# Mutating a minibinder against an Lrp/AsnC family regulator

The target is an Lrp/AsnC family transcriptional regulator.

Target sequence: MPSTGRPQAAAGAHPPGGEPLDEVDRRILAALVEDARITNKQLSEIVGIAPSTALMRTRALSERGIITGFEAKVDLAAVGRNVQALISVRLRAHDRDQIDSFTARVPQLPGVLATFHTSGAVDYLLHIAVGSTEELRDWVLDNLATDPVVGHTETTLVFERIPGPGPLPA

Starting binder: SPVFTIDPTKGDEKDVIRQVEEVQREIREFRRRNGPDASFAVKIIAERGQAELLRLALDLILSFLEELQ

Predicted complex (target, then binder):
């Protein structure tokens, strides 16, 4: 009677810092992406493992840095951040100290939802959300236009951010 | 979606005001042709040393966009 084994993980799916993700790990991740508030009991039932195993595997994924955290998805309009913009930034000088100072300070400013350090013609793309057009104007002027390291900016208003299908491969 | 651009780096206050007035006119015509809910974007360009002209451009265009709502 042949045994039904689980499929081997594909060779190219080796995450940093440990053993390759197996089918159980992948099912745990998929369930958590679908519902991060799933109970450990429900998770164990969906994946087909003991609750103690589900708990230990989920903890291991967090300890390995595969799960980087959990966060609430928040409607920006509901919290008064009705005005969004994308701002491309090119620094005037590319001295390492100036780049490091900008990178340490600007992404942490109030209103910044995300920062991308890009290659090519611009150095950064900032996604910001603030409470009013007056606040947007002041944000750009106070934090970018008056900073001597900033050479060029382009501010584009964002009317809607449309989320994608999430982080897991199909 | 069309992108309407304001570039205050190429002039003085009069040039900025003229640019913004033209963009306002273009946006109104776009909405007339396509409806008040049609999507568009506005891009404002700035270079170092242009903070006062940037302020003027932002004040004018952002006030206009609020009034369209």
């Amino acid at each position: 009677m042949p045994s039904t084994g689980r499929p081997q993980a594909a060779a190219g799916a080796h995450p940093p810092g440990g053993e390759p993700l197996d089918e159980v790990d992948r099912r745990i991740l998929a369930a958590l992406v679908e519902d991060a508030r799933i109970t450990n009991k429900q998770l164990s039932e969906i994946v087909g493992i003991a609750p103690s195993t589900a708990l230990m595997r989920t903890r291991a994924l967090s300890e390995r840095g595969i799960i980087t955290g959990f966060e609430a998805k928040v409607d920006l309009a509901a919290v008064g951040r009705n005005v969004q913009a994308l701002i491309s930034v090119r620094l005037r000088a590319h001295d390492r100290d100036q780049i490091d100072s900008f990178t340490a300070r600007v992404p942490q400013l109030p209103g910044v939802l995300a920062t991308f350090h890009t290659s090519g013609a611009v150095d950064y793309l900032l996604h910001i959300a603030v409470g009013s057009t007056e606040e947007l104007r002041d944000w750009v002027l106070d934090n970018l236009a008056t900073d001597p390291v900033v050479g060029h900016t382009e501010t584009t208003l964002v009317f809607e951010r449309i989320p994608g299908p999430g982080p897991l491969p199909a | 979606s069309p992108v309407f651009t304001i570039d205050p780096t190429k002039g003085d206050e009069k040039d900025v005001i003229r640019q913004v007035e033209e963009v306002q006119r273009e946006i109104r015509e776009f909405r007339r042709r396509n409806g008040p809910d049609a999507s568009f974007a506005v891009k404002i360009i700035a270079e170092r040393g242009q903070a006062e002209l940037l302020r003027l451009a932002l004040d004018l265009i952002l006030s206009f966009l609020e009034e369209l709502q």

All structures and effects on binding here are computed predictions, not measurements.

## Trial 1

Problem: Binder L62 packs against target T133, L136 and L157, while binder E66 hydrogen-bonds to T133 near the like-charged E134. How does the L62N/E66N variant stack up on predicted binding against the starting design, our first reference?

Solution: Behind it. The variant cannot be placed reliably on the target, so its contacts are unknown. Polar N62 may suit the leucine patch poorly, or the acid at position 66 may matter.

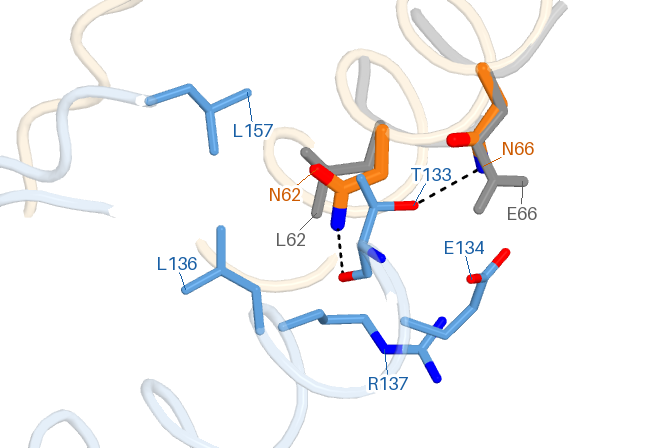
L62N and E66N, with old side chains in gray and new ones in orange, beside target T133, E134, L136 and L157 in blue. Here and below, any dashes link polar atoms that lie close in one sampled model; some don't hold up in repeat predictions, and the text doesn't count them.

## Trial 2

Problem: Binder E47 hydrogen-bonds to target H152, and binder L58 rests against target R137 and V140. Does the E47G/L58I variant gain or lose predicted affinity?

Solution: It loses a great deal, and no dependable binding position emerges. Glycine may loosen the binder's strand, while isoleucine, branched near the backbone, may fit its helix poorly.

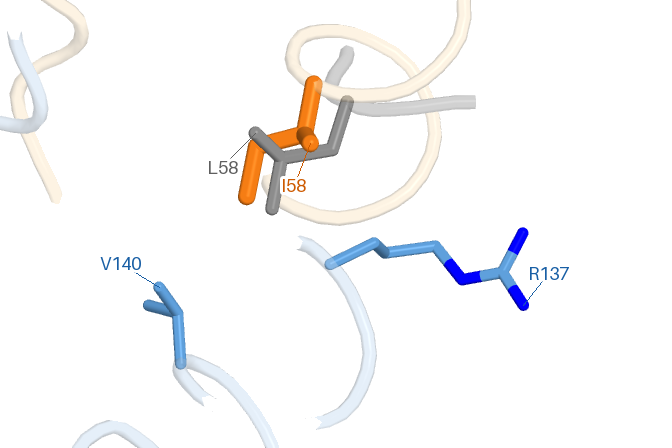
L58I beside target R137 and V140.

## Trial 3

Problem: Binder R48 lies in a loop against target P148, G151 and the like-charged R92. Binder E47 and E66 hydrogen-bond to target H152 and T133, respectively. Would swapping in E47D, R48Y and E66D be a predicted upgrade?

Solution: Yes, and this variant becomes the reference. Both aspartates keep the hydrogen bonds, and Y48 keeps the loop's packing and backbone bond to G151. The like-charge pairings with target R92 and E134 disappear. Reduced repulsion is a plausible reason, though no single mutation can take the credit.

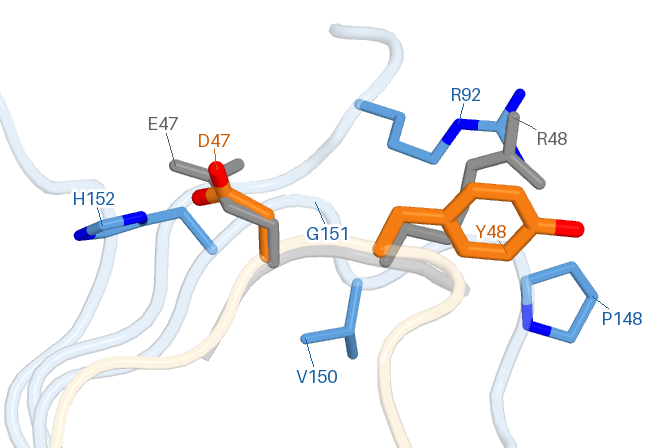
R48Y and E47D with target R92, P148, G151 and H152.

## Trial 4

Problem: A41, on the binder's strand, only grazes target T156, L157 and F159. Is A41S good or bad news for predicted binding?

Solution: Good news, so A41S joins the reference. Serine adds a hydrogen bond to the backbone of target L157, which may secure this end of the strand.

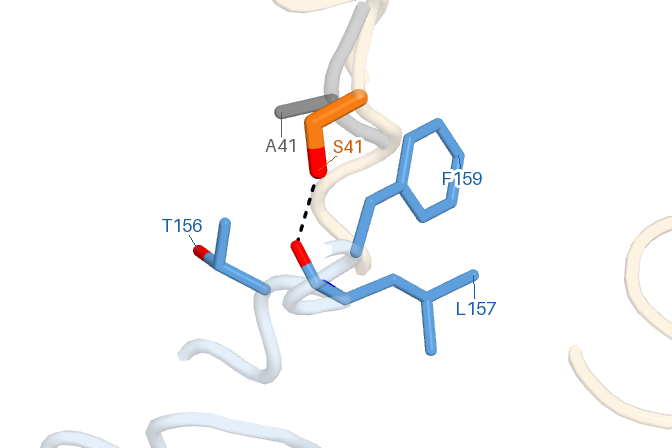
A41S near target T156, L157 and F159.

## Trial 5

Problem: Binder K43 forms a salt bridge with target E154, and binder D59 forms one with target R137. How does K43L/D59R compare with the reference on predicted binding?

Solution: Far behind it, with no trustworthy model of the complex. Neither salt bridge can survive these mutations, and R59 would face another positive charge. Lost charge pairing is the likely cause.

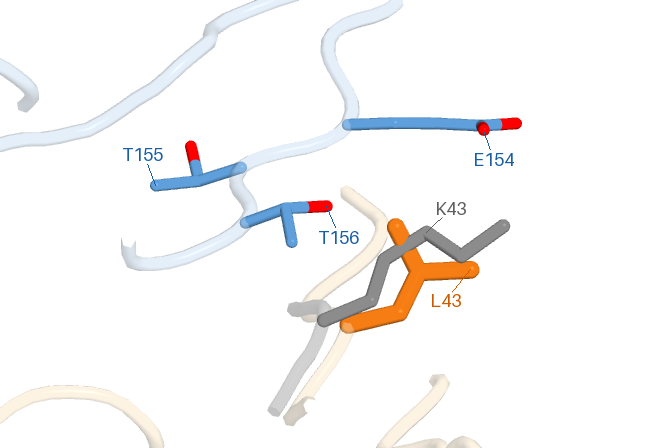
K43L beside target E154, T155 and T156.

## Trial 6

Problem: Binder A46 shares a backbone hydrogen bond with target T153, and binder Y48 lies against target R92, P148 and G151. Is A46S/Y48S expected to gain or lose affinity?

Solution: It is expected to lose affinity. Both positions keep their backbone bonds, but the tyrosine's packing vanishes, which may explain the loss. Elsewhere, binder S41 loses its hydrogen bond, binder F40 meets target F159, and binder D66 nears the like-charged target E134.

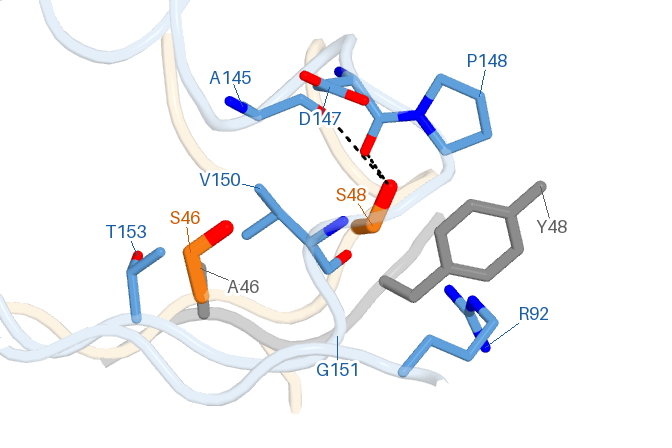
Y48S and A46S with target R92, P148, G151 and T153.

## Trial 7

Problem: In the reference, binder L62 contacts target T133, L136, R137 and L157. Suppose someone swaps in L62G. Is that an upgrade for computed binding?

Solution: No, more of a wash, and the reference stays. G62 only brushes T133, while binder F40 gains contact with target F159. The leucine's packing appears dispensable, or is offset elsewhere.

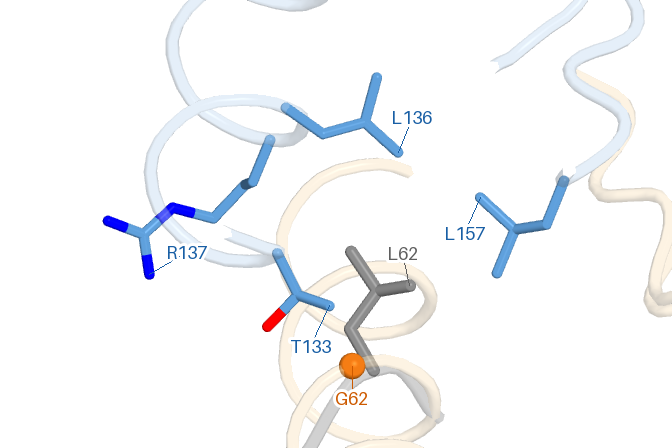
L62G facing target T133, L136, R137 and L157.

## Trial 8

Problem: Binder V42 pairs with target L157 through a backbone hydrogen bond. Is V42F bad news for predicted binding?

Solution: Yes, very bad news. F42 touches L157, but binder positions 41 and 42 both lose their hydrogen bonds to it. The bulky ring probably pushes the paired strands out of alignment.

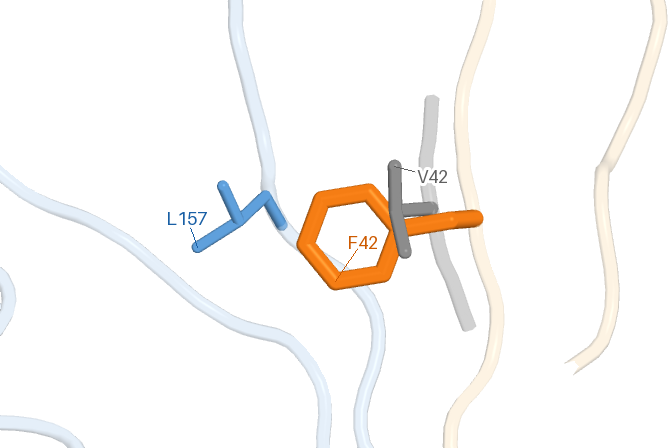
V42F next to target L157.

## Trial 9

Problem: Binder D47 hydrogen-bonds to target H152, and binder L58 sits against target R137 and V140. Where does D47N/L58Q stand against the reference on predicted binding?

Solution: Far behind, and its placement on the target is uncertain. Polar glutamine may be a poor partner for V140, and removing the charge at position 47 may also cost something.

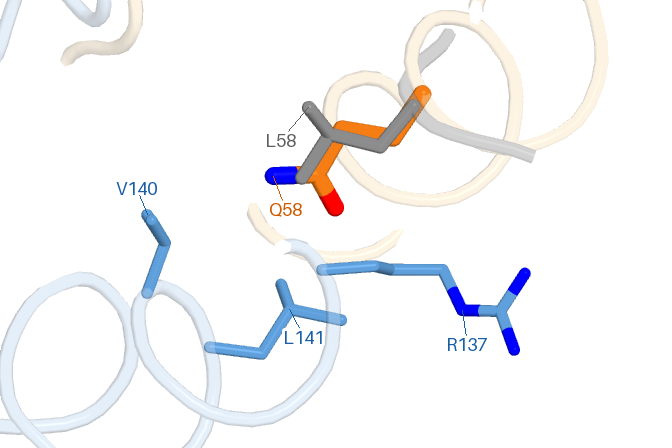
L58Q near target R137, V140 and L141.

## Trial 10

Problem: Binder L54 leans on target L141, while binder D47 bonds to target H152. Does D47N/L54V raise or lower modelled affinity?

Solution: It lowers it sharply. Yet both contacts persist, and binder Y48 adds one with target D147, so the contacts do not explain the drop.

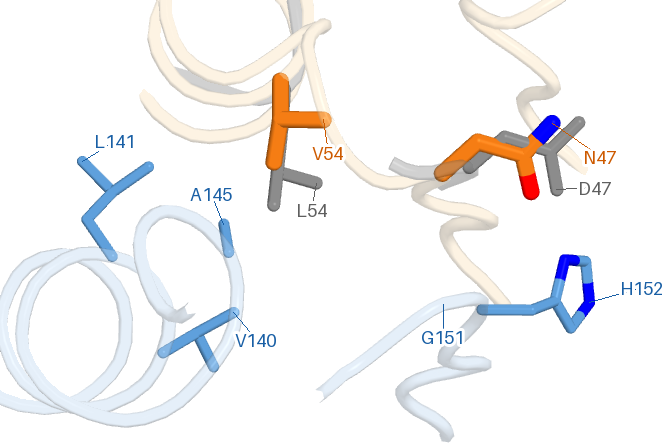
L54V and D47N with target V140, L141, A145 and H152.

## Trial 11

Problem: Binder K43 pairs with target E154, binder L58 contacts target R137 and V140, and binder L65 just reaches target L157. Would K43Q, L58E and L65I together upgrade predicted binding?

Solution: No, they are a large downgrade, leaving no reliable bound structure. Giving up a salt bridge and putting a charge against hydrophobic V140 are both plausible causes.

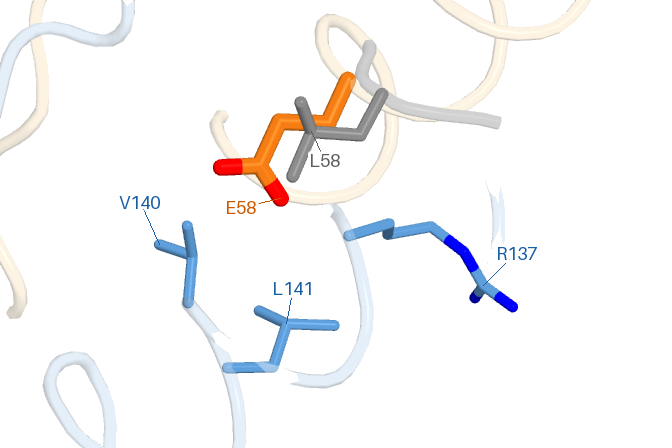
L58E beside target R137, V140 and L141.

## Trial 12

Problem: Binder V42 bonds to the backbone of target L157, and binder A51 lightly touches target L141 and A145. What news does V42A/A51V bring for predicted binding?

Solution: Bad news. A42 keeps the backbone bond and V51 packs against A145, so the contacts offer no clear reason. Strands generally favor valine and helices alanine, and these mutations run against both preferences, which may contribute.

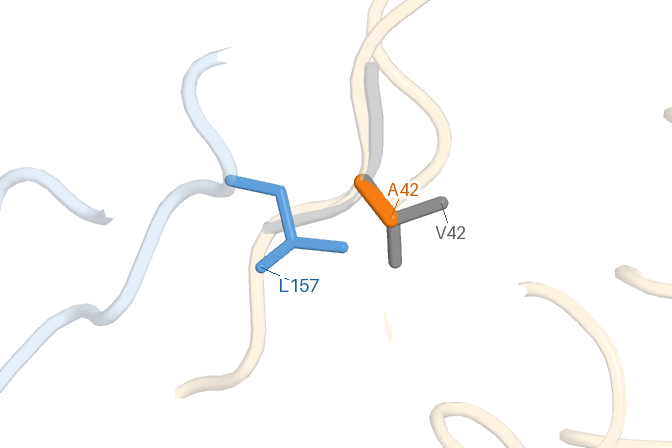
V42A next to target L157.

## Trial 13

Problem: Binder D47 hydrogen-bonds to target H152, and binder R55 lies on target L141 near the positive R137. How does D47M/R55E stack up against the reference on computed binding?

Solution: Far behind it. E55 keeps the L141 contact and gains a salt bridge with R137, and binder Y48 reaches target D147. However, binder M47 and S41 lack the earlier hydrogen bonds. Those losses may outweigh the new charge pair.

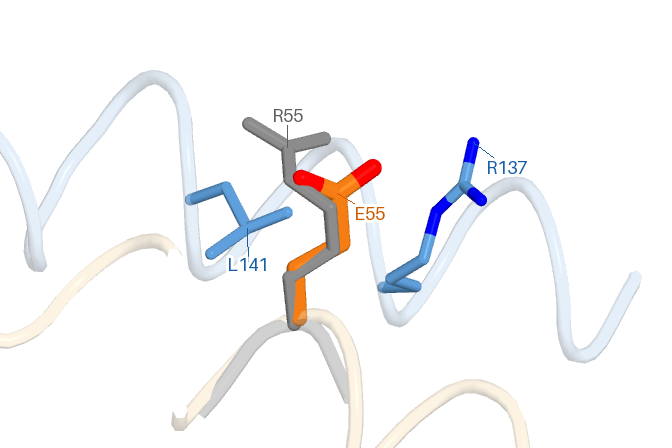
R55E with target R137 and L141.

## Trial 14

Problem: Binder I44 shares a backbone hydrogen bond with target T155, and binder L62 touches target T133, L136, R137 and L157. Does I44V/L62G gain or lose predicted affinity?

Solution: It gains, and both mutations enter the reference. V44 keeps the backbone bond, and G62 makes little contact. Binder S41 shifts its hydrogen bond from target L157 to V158, and binder D66 approaches target E134. Since L62G alone is neutral, the gain likely comes from I44V or from the pairing. The contacts leave the reason unclear.

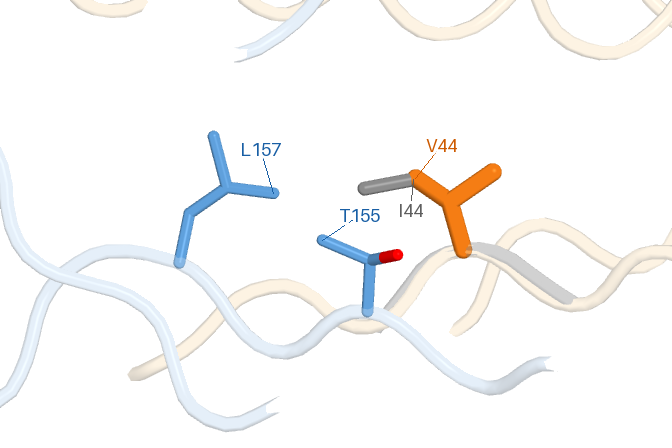
I44V beside target T155 and L157.

## Trial 15

Problem: Binder S39, in a loop, has no lasting contact with the target, while binder S41 bonds to the backbone of target V158. Suppose someone swaps in S39P and S41I. Is that a predicted upgrade?

Solution: Yes, and the reference takes both. P39 only skims target E160, as I41 does target T156, V158 and F159. Their binder neighbors F40 and V42 now pack against V158, and V42 adds a backbone bond to it. The benefit may be indirect, through a better-seated strand end.

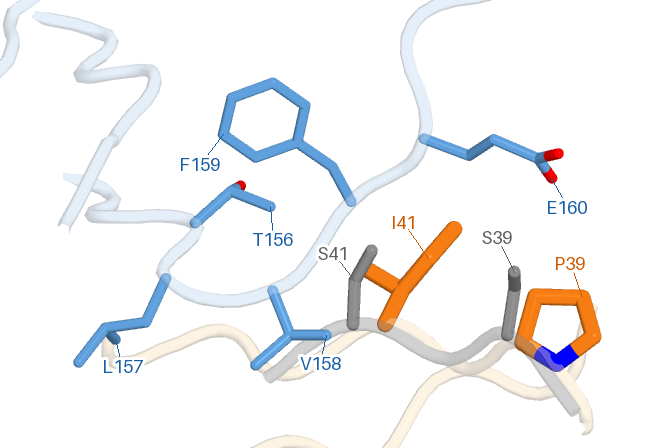
S41I and S39P along target T156, V158, F159 and E160.

## Trial 16

Problem: Binder K43 and D47 engage target E154 and H152, respectively, and binder L58 now contacts target R137, V140 and L157. Is K43R/D47S/L58Y good or bad news for predicted binding?

Solution: Very bad news, and the complex is too uncertain to read contacts from. Tyrosine may be too large for the leucine's site, though either of the other mutations could contribute.

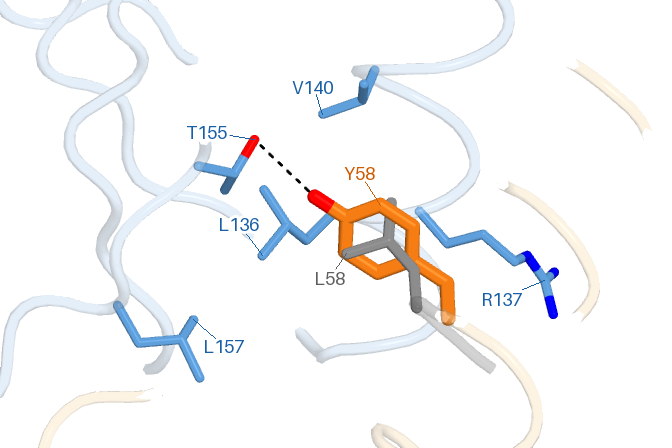
L58Y among target L136, R137, V140 and L157.

## Trial 17

Problem: Binder V44 bonds to target T155 and now packs against L157, while binder Y48 covers target R92, P148 and G151. How does V44Q/Y48E compare with the reference on predicted binding?

Solution: It falls far behind, without a credible docked arrangement. Both mutations put flexible, polar side chains where largely nonpolar ones pack, which probably weakens the fit.

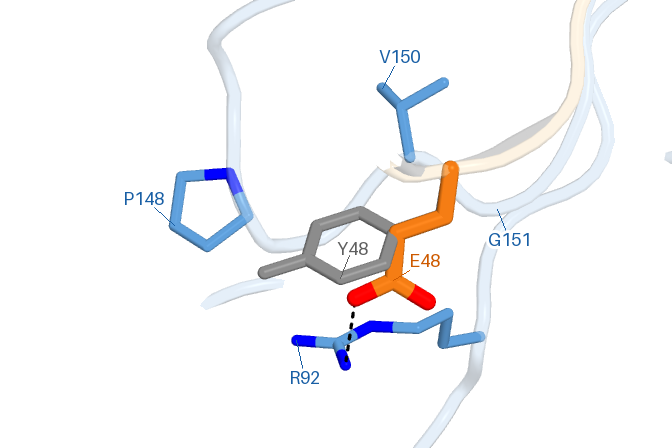
Y48E with target R92, P148, V150 and G151.

## Trial 18

Problem: Binder A51 grazes target L141, A145 and T146, and binder D66 hydrogen-bonds to target T133 near E134. Does A51Y/D66K gain or lose computed affinity?

Solution: It loses. Y51 packs against L141 and T146, K66 trades the T133 contact for a salt bridge with E134, and the backbone of binder G62 bonds to T133. Meanwhile, binder V42 gives up its bond and packing with target V158 and leans on L157, which binder V44 stops touching. That disturbance of the strand may outweigh the additions.

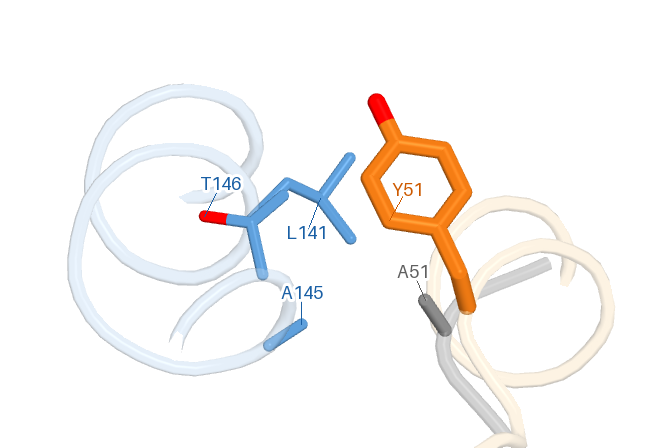
A51Y near target L141, A145 and T146.

## What this target wants from a binder

The best design is the reference from trial 15, predicted to bind far better than the start. Relative to the start, it carries S39P, A41I, I44V, E47D, R48Y, L62G and E66D.

Final binder: SPVFTIDPTKGDEKDVIRQVEEVQREIREFRRRNGPDAPFIVKVIADYGQAELLRLALDLIGSFLDELQ

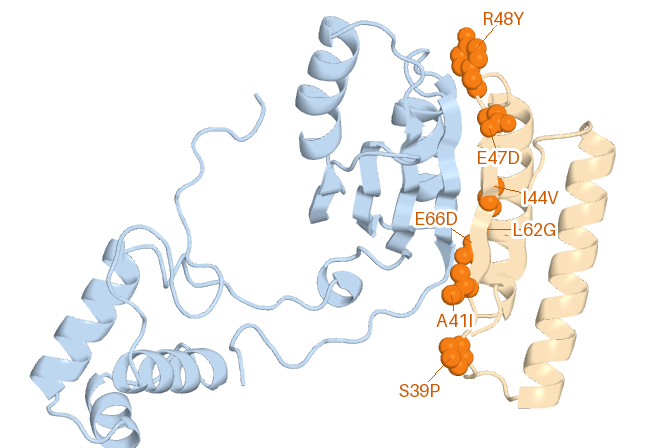
The final complex, with the target pale blue, the binder pale orange and side chains that differ from the start as orange spheres.

The predictions favor a binder strand whose positions 42, 44 and 46 pair backbone to backbone with the target strand running from T153 to V158. Valine suits 42 and 44, whereas phenylalanine at 42 is strongly disfavored. At one end, binder P39 and I41 are favored as a pair. At the other, the preferred designs have an acid at 47 for target H152 and an aromatic ring at 48 against target R92 and P148.

On the binder's helix, the predictions favor leucines at 54 and 58, against target L141 and V140, and an acid at 66 bonded to target T133. Position 62 can do without a side chain. They also favor keeping the salt bridges from binder K43 to target E154 and from binder D59 to target R137.

Replacements of binder K43, D47 or L58 look best avoided: every such variant is predicted to bind far worse, although each carries other mutations too. A new salt bridge is no guarantee either, since the variants that add one also lose hydrogen bonds along the strand and fall behind in the predictions.